User: The target is a carrier domain-containing protein from Pseudomonadota.

Target sequence: MSTQGLEVIYTAIDELNAQSDDAPIAKDPDTRLFGADGGIDSLALVNLVVALEQNIEDTLGKTVVLVHEDVMAMENNPFNTVATLAEYLNGVLAEA

Starting nanobody, numbered sequentially: EVQLVESGGGLVQAGGSLRLSCVASGIIVEYSWLAWYRQPPGNERDWVATIWLRASSYADSVKGRFTVSRDNAKNTLYLQMNSLEPEDTATYYCWDEQREIWGQGTLVTVSS

Predicted starting complex, target first:
Amino acid sequence: MSTQGLEVIYTAIDELNAQSDDAPIAKDPDTRLFGADGGIDSLALVNLVVALEQNIEDTLGKTVVLVHEDVMAMENNPFNTVATLAEYLNGVLAEA
Amino acid sequence: EVQLVESGGGLVQAGGSLRLSCVASGIIVEYSWLAWYRQPPGNERDWVATIWLRASSYADSVKGRFTVSRDNAKNTLYLQMNSLEPEDTATYYCWDEQREIWGQGTLVTVSS
């Protein structure tokens, strides 16, 4: 089973897109998730976080918390794009 | 038409407490990455606290004295400020990180 962050994100995006009639979230490393210019809806972002945590637990048996005090203090927001989130998840998954 | 409206500022003596409110419209506070900033007279805006989902973070200068929280039913963000010092004197602003929108600010003056 792959533990790569990008693969986990794309699975979660597919799940969100299947549940919504809104414009689909594009499965691309450059897809913006956070921010005024091109970011996704705030509820969609929350649902993405929840889906990521749930999928990691279901697939890998690992309980992770993706949003915590250290993330809130980071100079570069890991949720800016799919690519930055994938790198963040790779670090989280390697440590667990 | 997102609006953030701060209130609760005023004059307070050093050692005192004050709770600021930021009532939001056009957004859902529960899902939003929100922050408090402050601007001391003649200075730049400084970060105070941030909250998103179940996580929060604070500037070192306010840790242990200030608490950010929200009431989702009232769509309101709060800043509880305890053990106030004259250096806490500033205009306090509510900030929506995702939409990059400021409130109008509420003035807090802490006298010695």

Effects on binding are inferred from computed structures, and none has been tested experimentally.

The first step changes the nanobody's tryptophan 33 to valine and serine 56 to valine. What happens?

Expert: The pair is predicted to be damaging. In CDR1, Trp33 reaches the target's Phe34, Met72 and Asn77, while the smaller valine keeps only Phe34. Position 56, in CDR2, merely grazes the target's Glu69 either way, so the missing ring is the likelier cause.

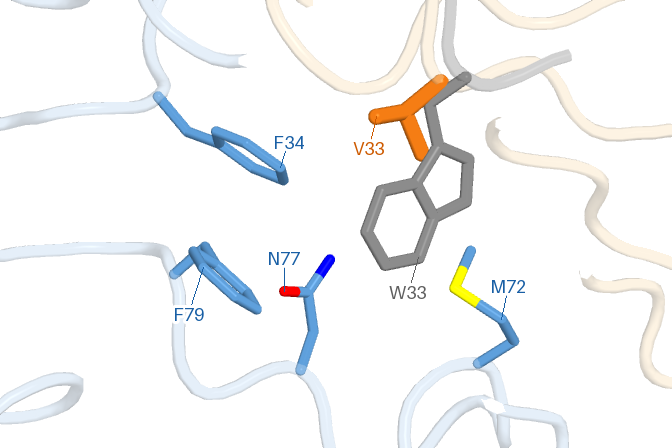
Tryptophan 33 to valine near target Phe34, Met72 and Asn77, with the old side chain gray, the new orange and target residues blue. Here and below, any dashes link polar atoms that lie close in one sampled model; the text follows the consensus of the predictions, so the two can differ.

User: What about tryptophan 52 to tyrosine with serine 56 to methionine?

Expert: These changes are predicted to be severely damaging, leaving no reliable binding arrangement. Trp52 in CDR2 lies against the target's hydrophobic Leu45, Val67, Met72 and Phe79. A smaller, more polar ring may cover them poorly, though methionine could also contribute.

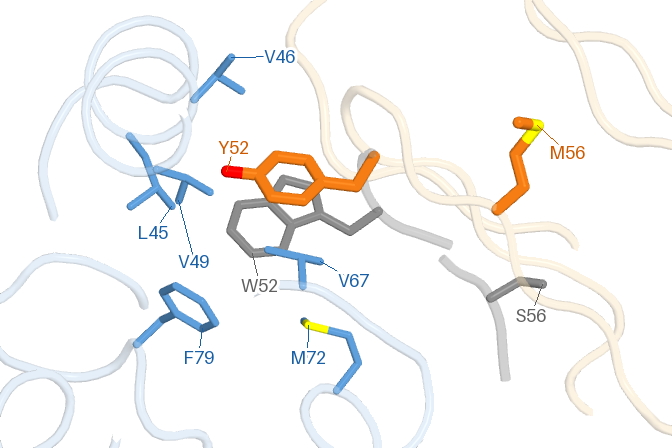
Tryptophan 52 to tyrosine and serine 56 to methionine, with target Leu45, Val67, Met72 and Phe79.

User: And tyrosine 31 to methionine with glutamine 98 to threonine?

Expert: Heavy damage is predicted, and the complex cannot be modeled confidently. Tyr31 in CDR1 covers the target's Ser42, Leu43 and Val46. Gln98 in CDR3 touches target Phe34 and forms a backbone hydrogen bond with Ala36. Disturbing either site could be responsible.

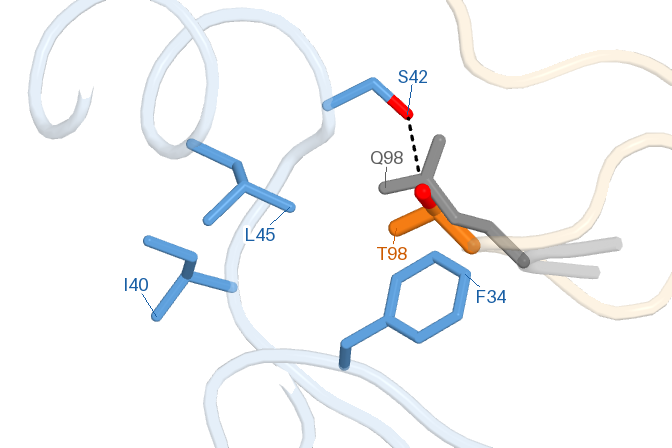
Glutamine 98 to threonine beside target Phe34, Ser42 and Leu45.

User: How does alanine 55 to valine with serine 56 to threonine fare?

Expert: This step is predicted to be advantageous and becomes the parent sequence. Val55 keeps the target's His68 and Met72 but loses Val67, while Thr56 brushes Met72 as well as Glu69. The nanobody's Trp33 gains target Leu45, Val67 and Phe79 and releases Asn77, as its Trp52 loses Phe79 and its Leu53 loses Val67. This hydrophobic repacking may explain the benefit, which neither change can claim alone.

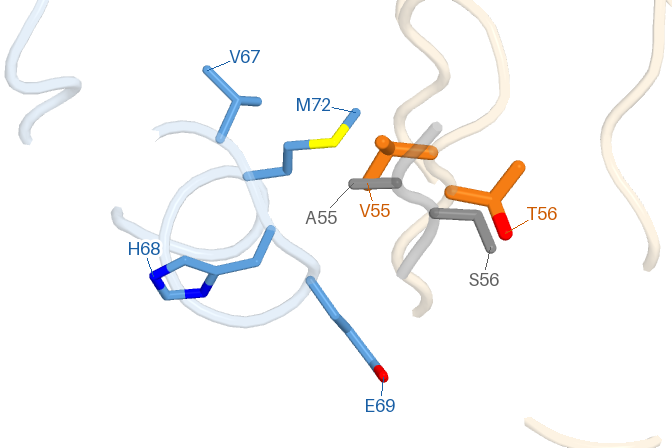
Alanine 55 to valine and serine 56 to threonine, near target Val67, His68, Glu69 and Met72.

User: What does arginine 99 to lysine do?

Expert: Lysine is predicted to be advantageous and joins the parent sequence. Arg99 in CDR3 only skims the target's Gly35, Ala36 and Asp41; lysine keeps the positive charge and skims just Gly35 and Ala36. These faint contacts don't explain the gain.

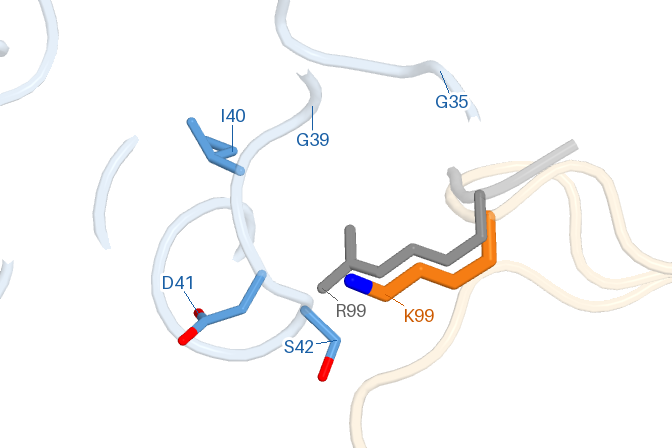
Arginine 99 to lysine near target Gly35 and Asp41.

User: Next comes tyrosine 31 to leucine with glutamate 100 to phenylalanine.

Expert: Together they are predicted to be advantageous, and both carry forward. Leu31 retains only the target's Leu43. In CDR3, Glu100 had a salt bridge to target Arg32 and touched Gly35; phenylalanine gives up the bridge and spreads across Phe34, Gly35 and Ala36. The nanobody's Trp33 also regains target Asn77. Broader nonpolar contact plausibly outweighs the lost charge pair, though the changes aren't separated.

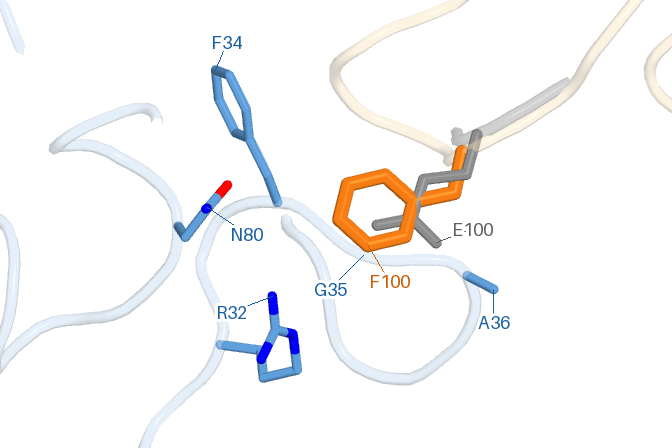
Glutamate 100 to phenylalanine beside target Arg32, Phe34, Gly35 and Ala36.

User: How about serine 32 to leucine with serine 57 to aspartate?

Expert: The combination is predicted to be very damaging, with no dependable placement on the target. Ser32 in CDR1 hardly meets target Ser42. Ser57 in CDR2, however, hydrogen-bonds to the backbone of target Glu69 and nestles against Glu69 and Met72. Aspartate lacks that hydroxyl donor and may repel the glutamate.

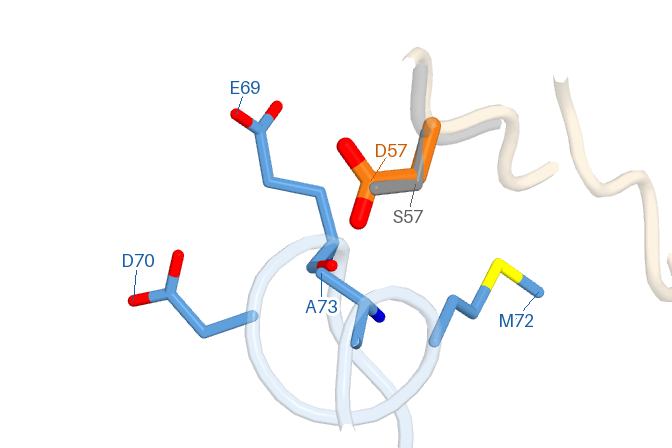
Serine 57 to aspartate, overlaid on the parent's pose near target Glu69 and Met72.

User: Suppose serine 57 to aspartate comes with phenylalanine 100 to leucine instead?

Expert: That too is predicted to be strongly damaging, and the binding mode is uncertain. The recurring aspartate is suspect, but leucine also removes the flat ring covering the target's Phe34, Gly35 and Ala36.

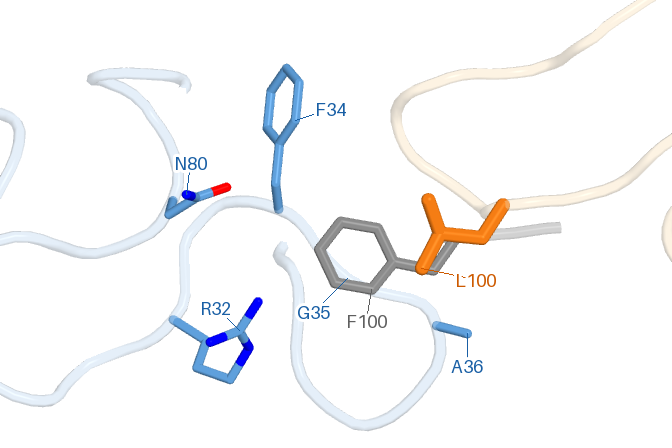
Phenylalanine 100 to leucine near target Phe34, Gly35 and Ala36.

User: What follows from serine 57 to phenylalanine with glutamine 98 to arginine?

Expert: The step is predicted to be severely damaging and yields no trustworthy complex. Phenylalanine cannot supply Ser57's hydrogen bond. Gln98 now fits against the target's Phe34, Ser42 and Leu45, with a backbone hydrogen bond to Gly35, and a longer, charged arginine may not suit that space.

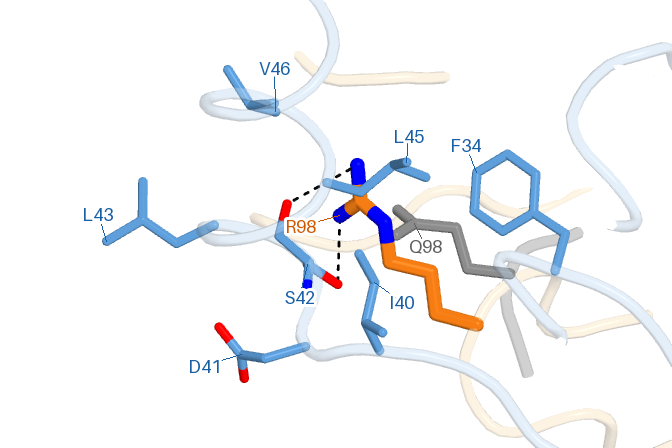
Glutamine 98 to arginine among target Phe34, Ser42 and Leu45.

User: And glutamate 97 to proline with phenylalanine 100 to glutamate?

Expert: These are predicted to be highly damaging. In CDR3, Pro97 still touches the target's Phe34 but loses glutamate's hydrogen bond to Asn77. Glu100 restores the salt bridge to target Arg32 while giving up Phe34 and Ala36. The nanobody's Gln98 trades target Ser42 for a hydrogen bond to Ile40's backbone. The new polar contacts apparently cannot offset the losses, and proline may also constrain the loop.

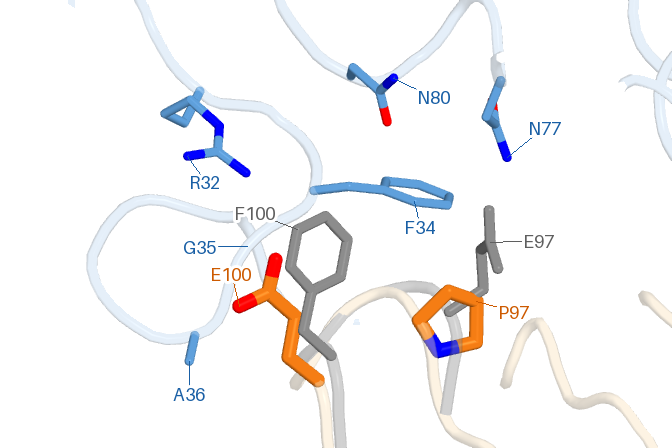
Phenylalanine 100 to glutamate and glutamate 97 to proline, near target Arg32, Phe34 and Asn77.

User: What about glutamine 98 to phenylalanine alone?

Expert: It is predicted to be very damaging, although phenylalanine keeps glutamine's contacts, including the backbone hydrogen bond. The losses lie elsewhere: the nanobody's Trp33, Trp52 and Phe100 part from the target's Asn77, Leu45 and Phe34, respectively. The rigid ring may unsettle its neighbors.

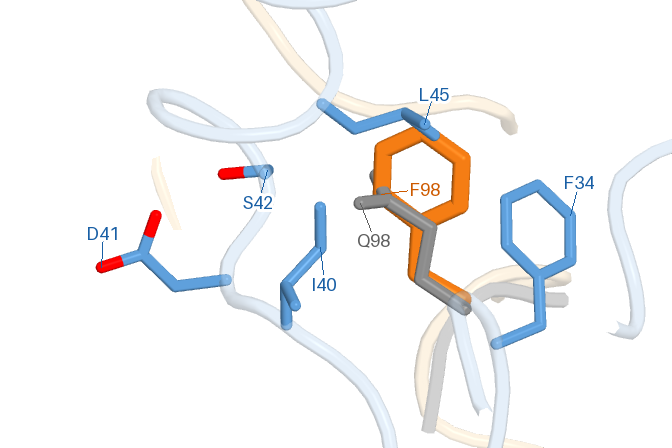
Glutamine 98 to phenylalanine beside target Phe34, Ser42 and Leu45.

User: How do leucine 31 to threonine and serine 57 to glutamate fare?

Expert: Major damage is predicted, with no credible bound arrangement. Threonine offers the target's Leu43 less hydrophobic surface, and glutamate replaces Ser57's hydroxyl with a negative charge beside target Glu69. Either could matter.

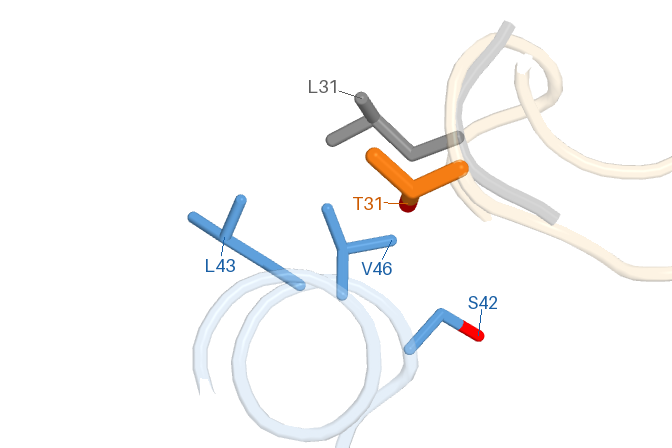
Leucine 31 to threonine near target Ser42, Leu43 and Val46.

User: What does tryptophan 33 to phenylalanine do?

Expert: This change is predicted to be strongly damaging. The smaller ring keeps the target's Phe34 and picks up Met72, but loses Val67, Asn77 and Phe79. The nanobody's Val55 gains target Val67 and its Gln98 hydrogen-bonds to Ser42, while its Phe100 loses Ala36. Tryptophan's full reach seems to matter more than aromatic character alone.

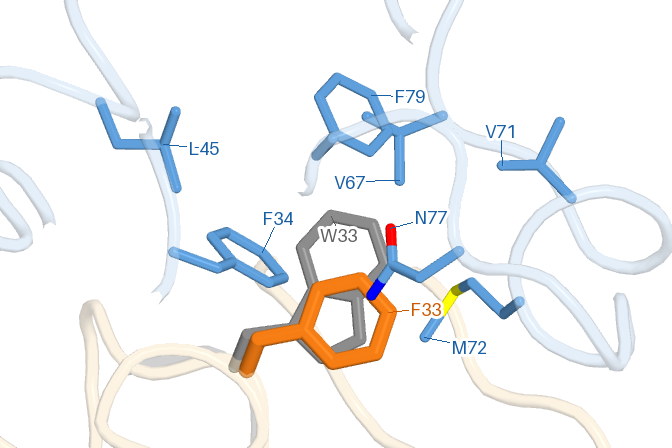
Tryptophan 33 to phenylalanine among target Phe34, Val67, Met72, Asn77 and Phe79.

User: And threonine 56 to histidine?

Expert: Histidine is predicted to be tolerated, with essentially no difference, so the parent sequence keeps threonine. Both only brush the target's Glu69 and Met72, consistent with a position at the interface's edge.

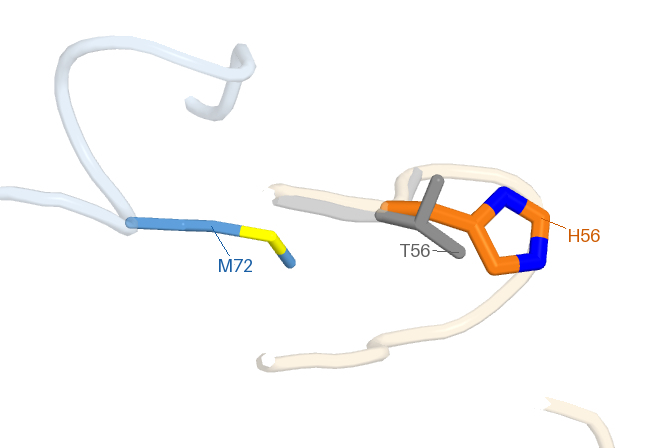
Threonine 56 to histidine near target Met72.

User: How about valine 55 to threonine with serine 57 to asparagine?

Expert: The pair is predicted to be severely damaging, and its placement is unreliable. Threonine puts a hydroxyl where valine meets the target's His68 and Met72. Asparagine is neutral but larger than serine, so if position 57 is responsible, size may matter as well as charge.

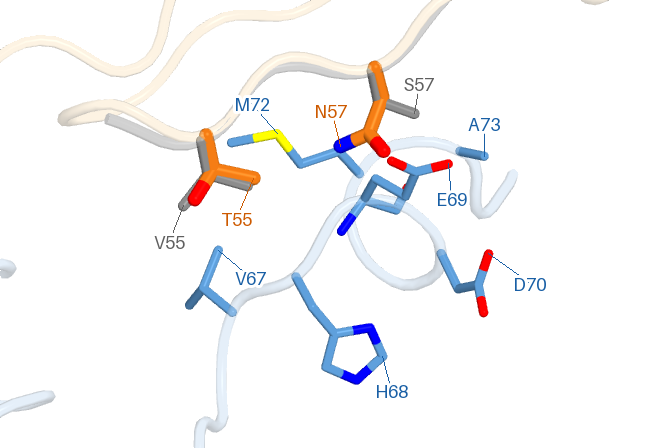
Valine 55 to threonine and serine 57 to asparagine, overlaid on the parent's pose near target His68, Glu69 and Met72.

User: What happens with serine 32 to phenylalanine?

Expert: It is predicted to be damaging. The ring presses against the target's Ser42, which serine only grazed, but the nanobody's Gln98 loses that same contact. The added bulk may simply displace a useful neighbor.

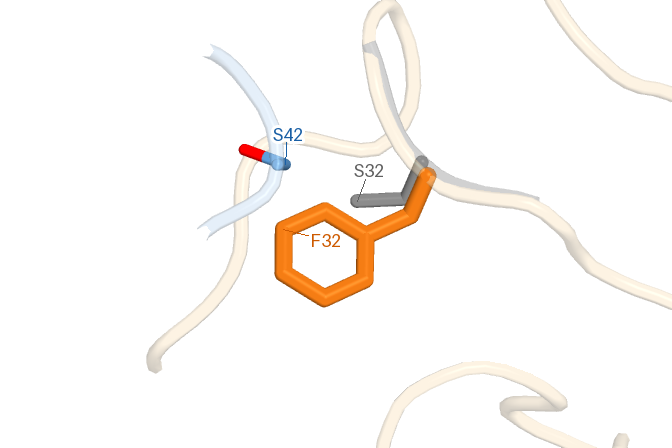
Serine 32 to phenylalanine beside target Ser42.

User: Which design is best overall, and what does this target want?

Expert: The best carries Leu31, Val55, Thr56, Lys99 and Phe100. It is predicted to be highly advantageous relative to the start, with a confidently modeled interface.

Final nanobody: EVQLVESGGGLVQAGGSLRLSCVASGIIVELSWLAWYRQPPGNERDWVATIWLRVTSYADSVKGRFTVSRDNAKNTLYLQMNSLEPEDTATYYCWDEQKFIWGQGTLVTVSS

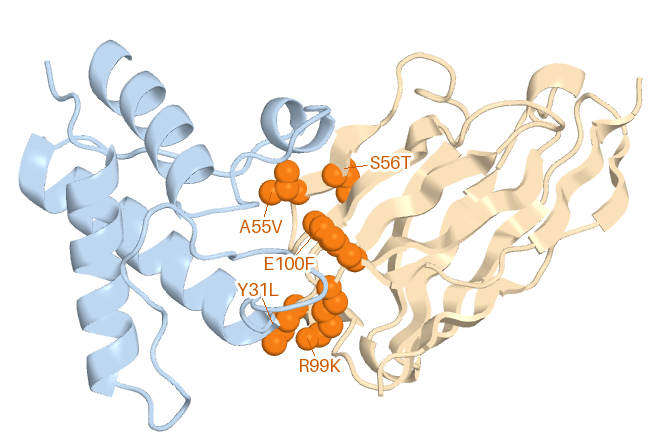
The final complex, with the target pale blue, the nanobody pale orange and side chains that differ from the start as orange spheres.

The predictions favor large aromatics on the target's hydrophobic surface: nanobody Trp33 against Phe34, Val67, Asn77 and Phe79, and nanobody Trp52 against Leu45, Val46, Val49, Val67 and Met72. The favored design also places Phe100 over target Phe34, Gly35 and Ala36, Leu31 against target Leu43, and Val55 against target His68 and Met72.

Among the nanobody's polar residues, the predictions favor a slender Gln98, lysine over arginine at 99, and Glu97 hydrogen-bonded to target Asn77. They also favor a small Ser57 bonded to target Glu69's backbone, though its replacements always accompany another change. Position 56 appears more permissive. They disfavor shrinking Trp33 or adding bulk at nanobody positions 32 and 98 and, less certainly, shrinking Trp52, enlarging Ser57 or trading Phe100 for a salt bridge.